The starting design is a nanobody set against a DUF393 domain-containing protein from an Acidobacteriota bacterium.

Target: MLLIAYDGECSLCIRRADWLKRQDTQAQLMLFPLQHPELVRMAPELAGRKLHGQVHGMDLTTREVFIAEELLRPLLRALPRWAWLTPFLLIPGLRSWIGRWFLSKT

Starting nanobody: EVQLVESGGGLVQTGDSLRLSCAASGSSVRIFLMAWFRQAPGKQRELVARVLSEDDIGYADFAKVRFTISRDTAKQTVYLQMSSLRPEDTAVYYCAVVTTRSTYWGQGTQVTVSS

Structure prediction before any mutation:
């Protein structure tokens, strides 16, 4: 399971989070706004972090933290429709394109 | 340290129902999330269902209609009610809990569904 913390006061971030929820047919994503009171208790590794336009996440089974584009690999692997894009993350131009498509900057 | 005791697995026929239970015990570590995973032979482990609270429950697509996760916070126990079982549901089912310190896994309970 992948926990994703997004800015709950950013309308674009909210729309992207809602879109990701619809893609998550295997319930692998747990998307929480930064403002959620349980976030700091469930994932203290993310507590106190400044999210300056960078989305943060954590694998709840390994507790590994991911920042911005680091999220793309675990995110794509969690989404069956999009998992085939995972090898293309080795190509810098495509990784940036895929990152803009799946992740909000704010 | 959290200890997990899984029960309720076994051999059943297609169309039968089973209820899996997982009781969490140990030190006074706070449990925030409880979940069920399964792993069929030769396949990767996959999420079946997860529960944070009564209002925050998630299911994998294959489980949405036929399976129900529930949690008894007083007993620190999670349940998986499985209905209309099919041969493809044959797997080892694992309980998982997320605490403030770590994620803990059960030993697994075998569920086998015959034709």
């Amino acid at each position: 399971m992948l926990l994703i913390a997004y800015d709950g006061e950013c309308s674009l971030c909210i729309r992207r989070a809602d879109w990701l929820k619809r893609q998550d047919t295997q319930a692998q994503l747990m998307l929480f706004p930064l403002q959620h009171p349980e976030l700091v208790r469930m994932a203290p590794e993310l507590a106190g972090r400044k999210l300056h336009g960078q989305v943060h996440g954590m694998d709840l089974t390994t507790r590994e933290v991911f920042i911005a584009e680091e999220l793309l690999r675990p995110l794509l692997r969690a989404l069956p429709r999009w998992a085939w894009l995972t090898p293309f993350l080795l190509i810098p131009g495509l990784r940036s394109w895929i990152g803009r498509w799946f992740l909000s900057k704010t | 340290e959290v200890q997990l005791v899984e029960s309720g697995g076994g051999l059943v026929q297609t169309g039968d129902s089973l209820r899996l239970s997982c009781a969490a015990s140990g030190s006074s570590v706070r449990i925030f999330l409880m979940a069920w995973f399964r792993q069929a032979p030769g396949k990767q482990r996959e999420l079946v269902a997860r529960v944070l609270s009564e209002d925050d429950i998630g299911y994998a697509d294959f489980a949405k209609v036929r399976f129900t996760i529930s949690r008894d916070t007083a007993k620190q126990t999670v349940y998986l009610q499985m209905s209309s079982l099919r041969p493809e549901d044959t797997a080892v089912y694992y309980c998982a809990v997320v605490t403030t310190r770590s994620t803990y896994w059960g030993q697994g309970t075998q569920v086998t569904v015959s034709s």

Residues are numbered sequentially along each chain, not by an antibody scheme. Every structure here is computed, and every shift in binding is a prediction, not a measurement.

The nanobody uses both loops and framework. In CDR1, R30 sits near the like charge of target R41, F32 lies against target R41 and M42 on a helix, and L33 meets target M1 and M30. In CDR2, R50 also covers those two methionines and hydrogen-bonds to the target's L29 backbone, while L52 rests on target F32 and M42. CDR3's T103 bonds to the backbone of target L60. Framework residues F37, L47, A60, D61 and W105 reach target M1, the T25–A27 loop and T61. This design is the first reference, the best so far against which a variant is judged.

## Variant 1: positions 50 and 58

R50→E with G58→A is predicted to weaken binding severely, and no reliable pose emerges. Glutamate is shorter than arginine and cannot donate a hydrogen bond to the target's L29 backbone, a plausible cause. The added methyl at 58, where glycine only grazes target A27, could also contribute.

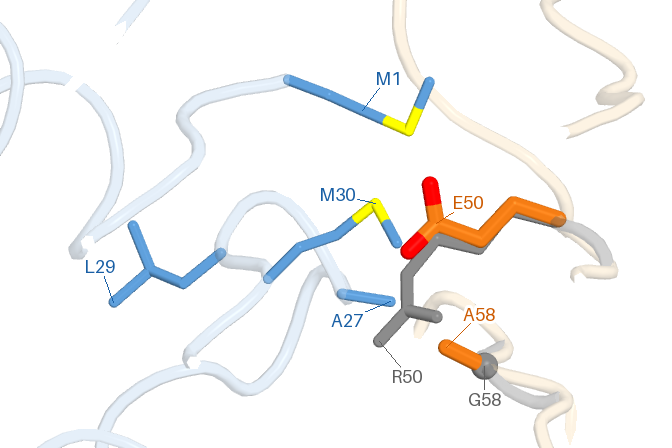
R50→E and G58→A, overlaid on the reference pose near target M1, A27, L29 and M30, with old side chains gray, new ones orange and target residues blue. Dashes in these pictures mark polar contacts in a single prediction; the text goes by what most predictions agree on, which may be fewer bonds.

## Variant 2: positions 50 and 101

R50→K and R101→S are predicted to be harmless, though no improvement. Lysine keeps the backbone bond to target L29, adds one to A27, and lies against M1 and A27 instead of M1 and M30. Another long, positive donor can apparently do arginine's job. Binder residue 101 stays marginal to target R63, while the binder's T100 backbone gains a bond to that arginine.

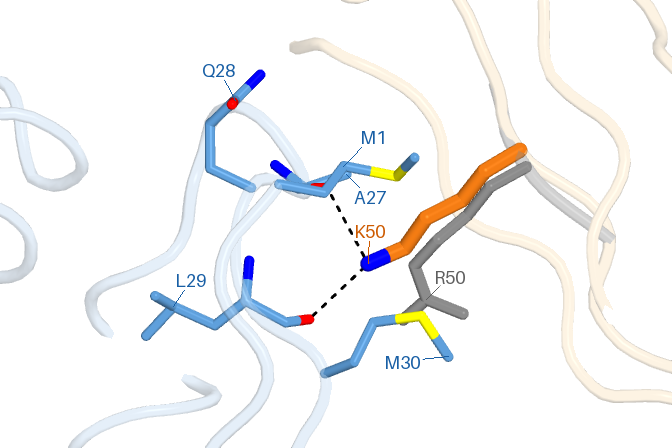
R50→K beside target M1, A27, L29 and M30.

## Variant 3: positions 30 and 50

With R30→Y and R50→G, predicted affinity is lower and the pose is uncertain. Tyrosine removes a like charge near target R41, but glycine gives up everything R50 supplies to target M1, M30 and L29. That loss seems the likelier cause, although the changes are not separated.

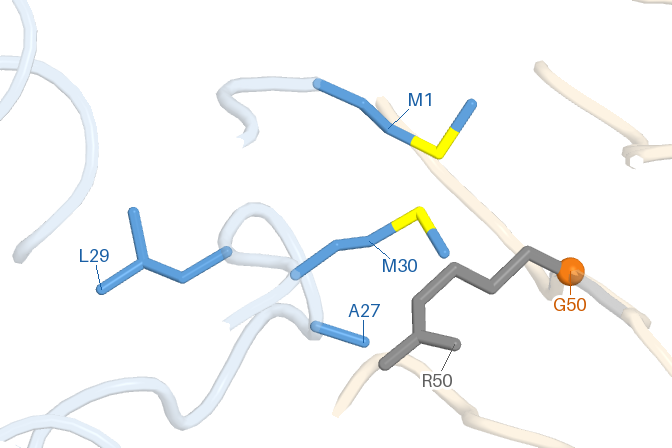
R50→G overlaid on the reference pose, with target M1, A27, L29 and M30.

## Variant 4: positions 30, 33 and 52

R30→Y, L33→F and L52→S are together predicted to be harmful, and the complex cannot be modelled with confidence. Serine would withdraw nonpolar surface from target F32 and M42, while a ring at 33 might crowd target M1 and M30. The tyrosine cannot be ruled out either.

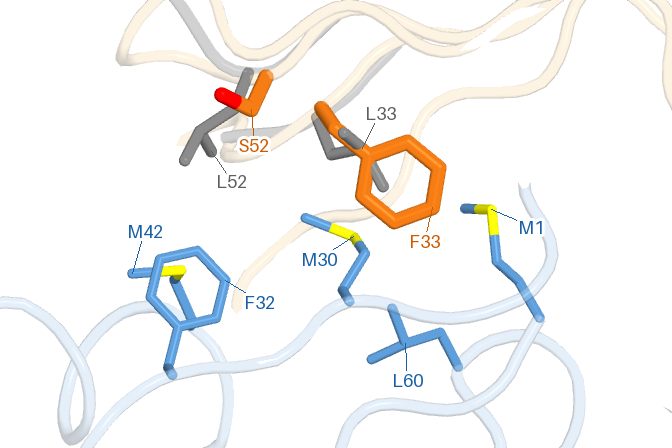
L33→F and L52→S among target M1, M30, F32 and M42.

## Variant 5: positions 30, 32 and 101

R30→E, F32→Y and R101→K leave predicted affinity essentially unchanged. Tyrosine covers target R41 and M42 as phenylalanine does. Glutamate might be expected to pair with R41, but it hardly reaches it, and K101 remains at the fringe of target R63.

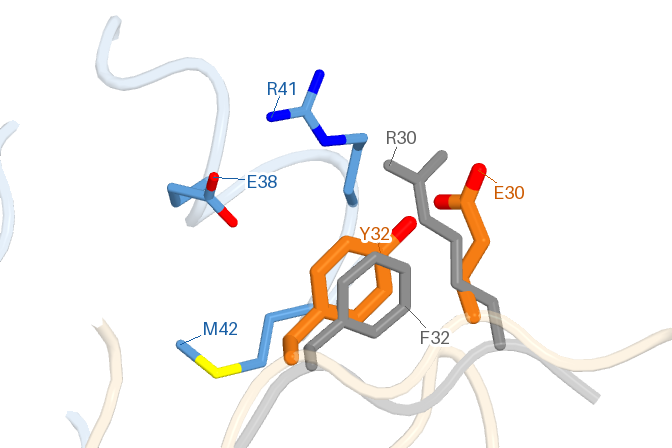
F32→Y and R30→E near target E38, R41 and M42.

## Variant 6: positions 32 and 100

The pair F32→T and T100→I is predicted to be tolerated, without a gain. Threonine keeps target M42 but loses R41. Residue 100, previously peripheral, now meets target P44 and bonds backbone to backbone with R41, perhaps compensating. Elsewhere, binder R50 gains a bond to the target's A27 backbone, and binder A60 leaves target Q26.

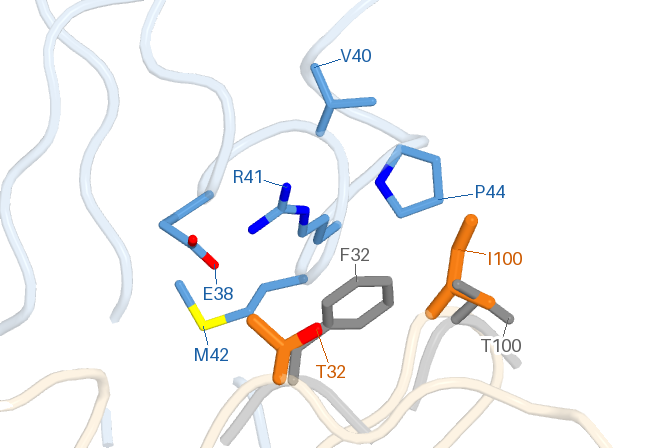
T100→I and F32→T beside target R41, M42 and P44.

## Variant 7: positions 32, 58 and 102

F32→W, G58→L and S102→I are predicted to be very damaging, leaving no trustworthy pose. All three add bulk. Tryptophan may be too large for the spot against target R41 and M42, or the other two, where small residues only brush target A27 and R63, may obstruct the approach.

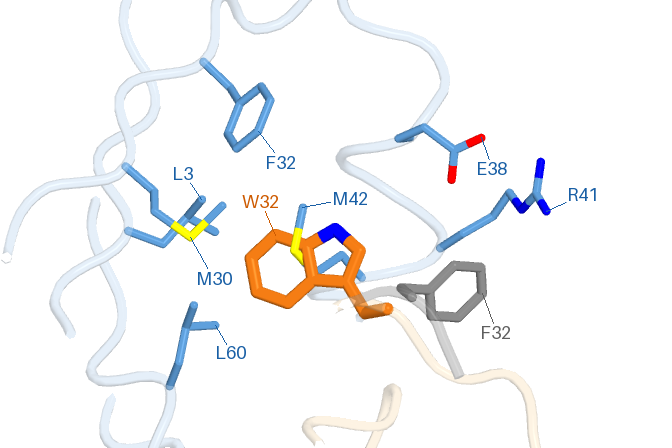
F32→W overlaid on the reference pose, near target E38, R41 and M42.

## Variant 8: positions 50 and 99

Predicted affinity is far lower with R50→F and T99→W, and the nanobody's placement is unresolved. Phenylalanine could suit the target's methionines, but like glutamate and glycine it has no side-chain donor for the L29 backbone. Tryptophan may also be hard to accommodate where T99 skims target M42 and R63.

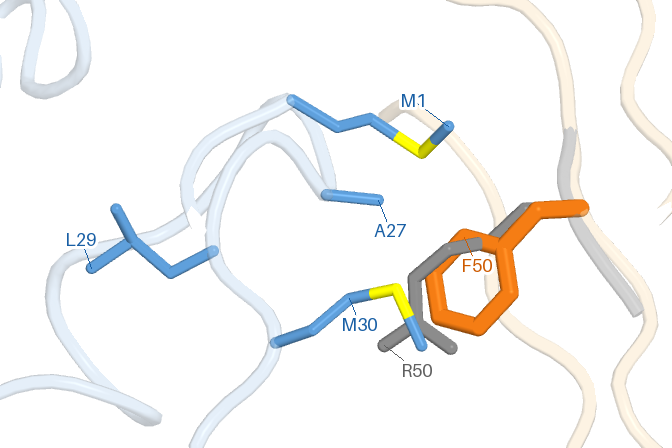
R50→F overlaid on the reference pose, with target M1, A27, L29 and M30.

## Variant 9: positions 33 and 52

L33→I and L52→F are predicted to strengthen binding greatly. Isoleucine keeps target M1 and M30 and adds M42. Phenylalanine retains target F32 and M42 and extends to H36 and E38, so its broad ring probably fills this patch better than leucine. Binder R50 also gains a bond to the target's A27 backbone, V98 meets target L60, and the T99 backbone bonds to target R63. Both changes carry forward in the new reference.

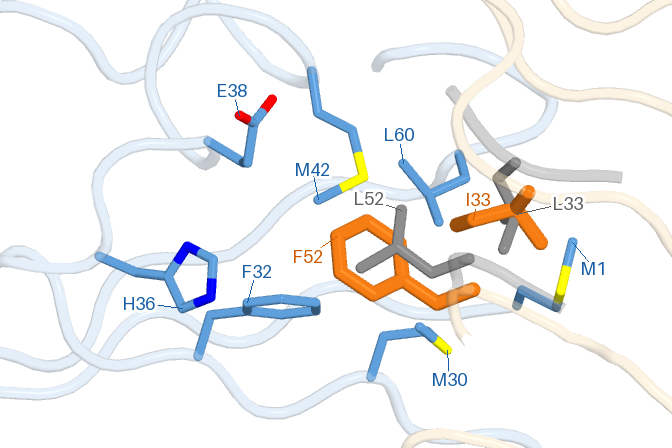
L52→F and L33→I among target M1, M30, F32, H36, E38 and M42.

## Variant 10: positions 99, 100 and 101

Three CDR3 changes, T99→S, T100→S and R101→K, are predicted to be advantageous. Both serines keep the threonines' backbone bonds to target R63. S100 still touches target P44 but loses T100's bond to the R41 backbone, and residue 101 stays peripheral. The contacts do not explain the gain. This variant becomes the reference.

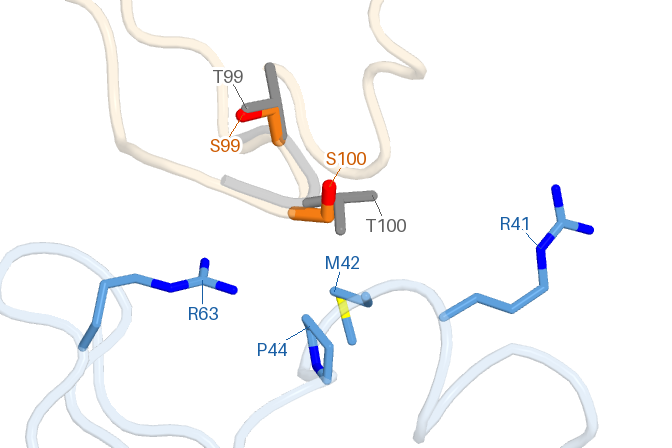
T100→S and T99→S near target R41, P44 and R63.

## Variant 11: positions 59 and 101

Y59→G plus K101→P is predicted to weaken binding sharply, with no dependable pose. Neither original residue does more than graze the target, Y59 at T25 and A27, K101 at R63. The trouble may lie within the nanobody: glycine could loosen the strand at the end of CDR2, and proline could bend CDR3 away from R63.

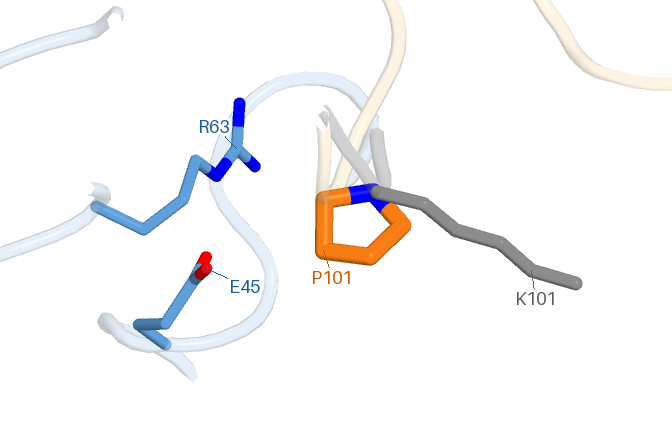
K101→P overlaid on the reference pose, near target E45 and R63.

## Variant 12: positions 32, 52 and 103

F32→L, F52→Y and T103→I are predicted to be strongly harmful, and the binding mode is left in doubt. Leucine removes the ring against target R41 and M42, tyrosine brings a hydroxyl into the patch around target H36 and E38, and isoleucine cannot make threonine's bond to the target's L60 backbone. Since threonine is tolerated at 32 earlier, losing that ring is the less obvious explanation.

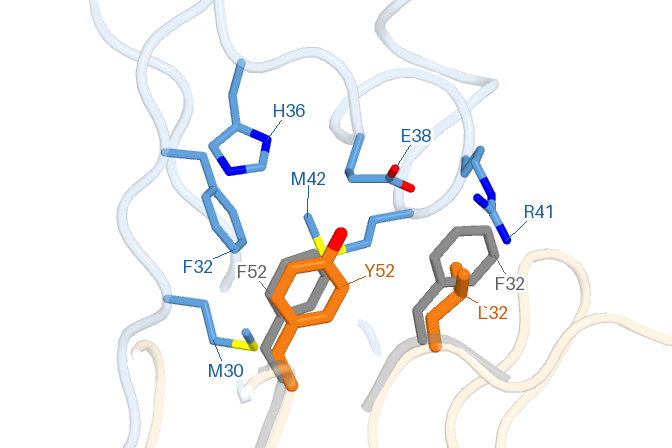
F52→Y and F32→L among target F32, H36, E38, R41 and M42.

## Variant 13: positions 56 and 98

Predicted affinity is higher with D56→N and V98→Y. Tyrosine keeps valine's contact with target L60 and also reaches target M1, which binder I33 now leaves. Residue 56 remains at the edge of target M30 and F32. The ring's extra nonpolar coverage is the more visible explanation, though removing a charge may help. Both changes join the reference.

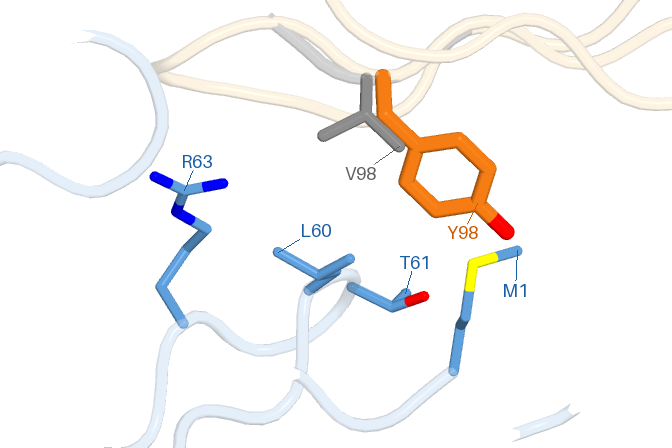
V98→Y beside target M1, L60, T61 and R63.

## Variant 14: positions 33, 52 and 56

I33→L, F52→M and N56→K are predicted to be highly damaging. Leucine trades target M42 for M1, and methionine loses target H36, although lysine now lies against target F32. The binder's own F32 shifts from target R41 to L60, its A60 leaves target Q26, and a salt bridge that R30 makes with target E38 in the reference disappears. A poorer fit at 33 and 52 may unsettle the neighboring contacts.

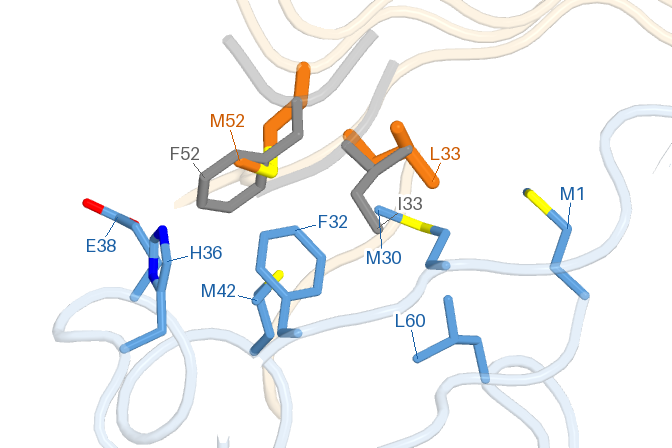
F52→M and I33→L among target M1, M30, F32, H36, E38 and M42.

## Variant 15: positions 32 and 52

F32→Y with F52→L is predicted to weaken binding. Tyrosine keeps target R41 and M42 and adds a bond to the R41 backbone, but leucine retains only target F32, abandoning H36, E38 and M42. Binder R30 loses its salt bridge, and S100 leaves target P44. With Y32 tolerated earlier, suspicion falls on position 52.

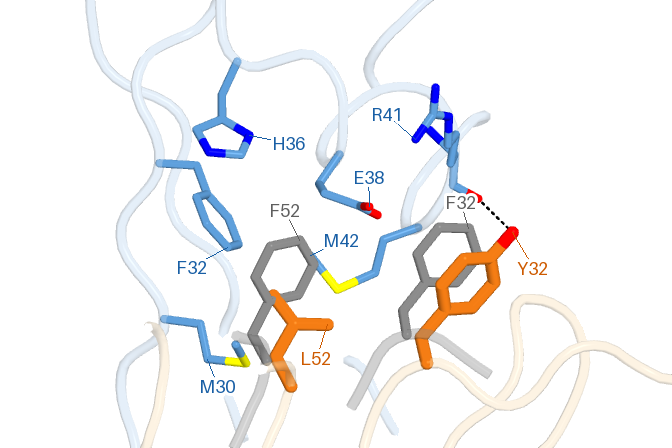
F52→L and F32→Y near target F32, H36, E38, R41 and M42.

## Variant 16: positions 52 and 101

For F52→L and K101→Q, predicted affinity is much lower. Leucine touches target M30 and F32 but again misses H36, E38 and M42. Binder I33, A60 and S100 lose target M42, Q26 and P44, respectively. Glutamine, like lysine, scarcely meets target R63, so the missing ring is the likelier cause.

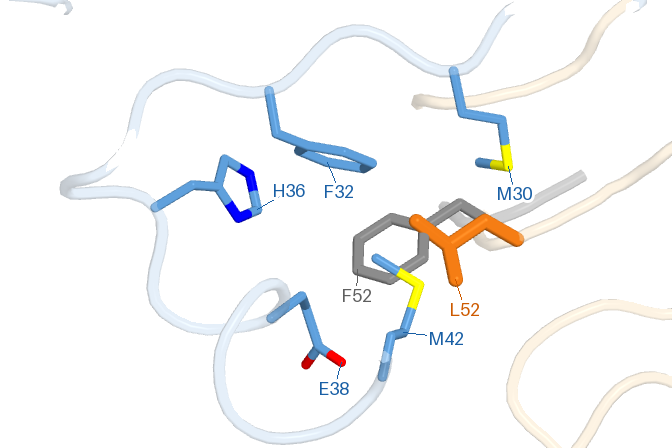
F52→L among target M30, F32, H36, E38 and M42.

## Variant 17: positions 32, 52 and 98

Combining F32→Y, F52→L and Y98→V is predicted to be very harmful. Y32 keeps target R41 and M42, leucine holds only target F32, and valine keeps target L60 but loses M1. This differs from variant 15 only at 98 and has a larger predicted penalty, which supports a contribution from Y98.

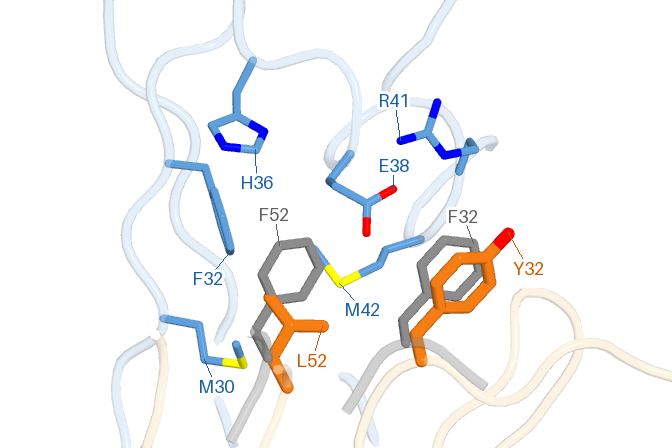
F52→L and F32→Y beside target F32, H36, E38, R41 and M42.

## What the target favors

The best design is variant 13, with a confidently modelled interface and far higher predicted affinity than the start. It carries L33→I, L52→F, D56→N, V98→Y, T99→S, T100→S and R101→K.

Final nanobody: EVQLVESGGGLVQTGDSLRLSCAASGSSVRIFIMAWFRQAPGKQRELVARVFSEDNIGYADFAKVRFTISRDTAKQTVYLQMSSLRPEDTAVYYCAVYSSKSTYWGQGTQVTVSS

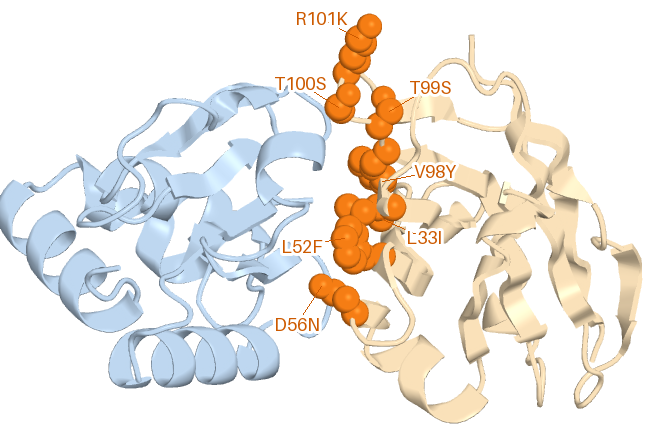
The final complex, with the target pale blue, the binder pale orange and side chains that differ from the start as orange spheres.

The predictions favor nonpolar coverage of the target's methionines and their neighbors: phenylalanine at binder position 52 against target F32, H36, E38 and M42, isoleucine at 33 against M30 and M42, and tyrosine at 98 across M1 and L60. Position 50 appears to need a long, positive donor, arginine or lysine, for the target backbone at A27 and L29. Serines suit 99 and 100, whose backbones engage target R63, while framework D61 holds target T25. Position 32, facing target R41 and M42, accepts phenylalanine, tyrosine or threonine in the settings tried. R30 pairs with target E38, though reversing its charge shows no predicted cost in the starting design.

Above all, the predictions argue against replacing F52 or removing the donor at 50. With less certainty, since these changes always come with others, they also disfavor added bulk at 58, 99 or 102, tryptophan at 32, glycine at 59 and proline at 101.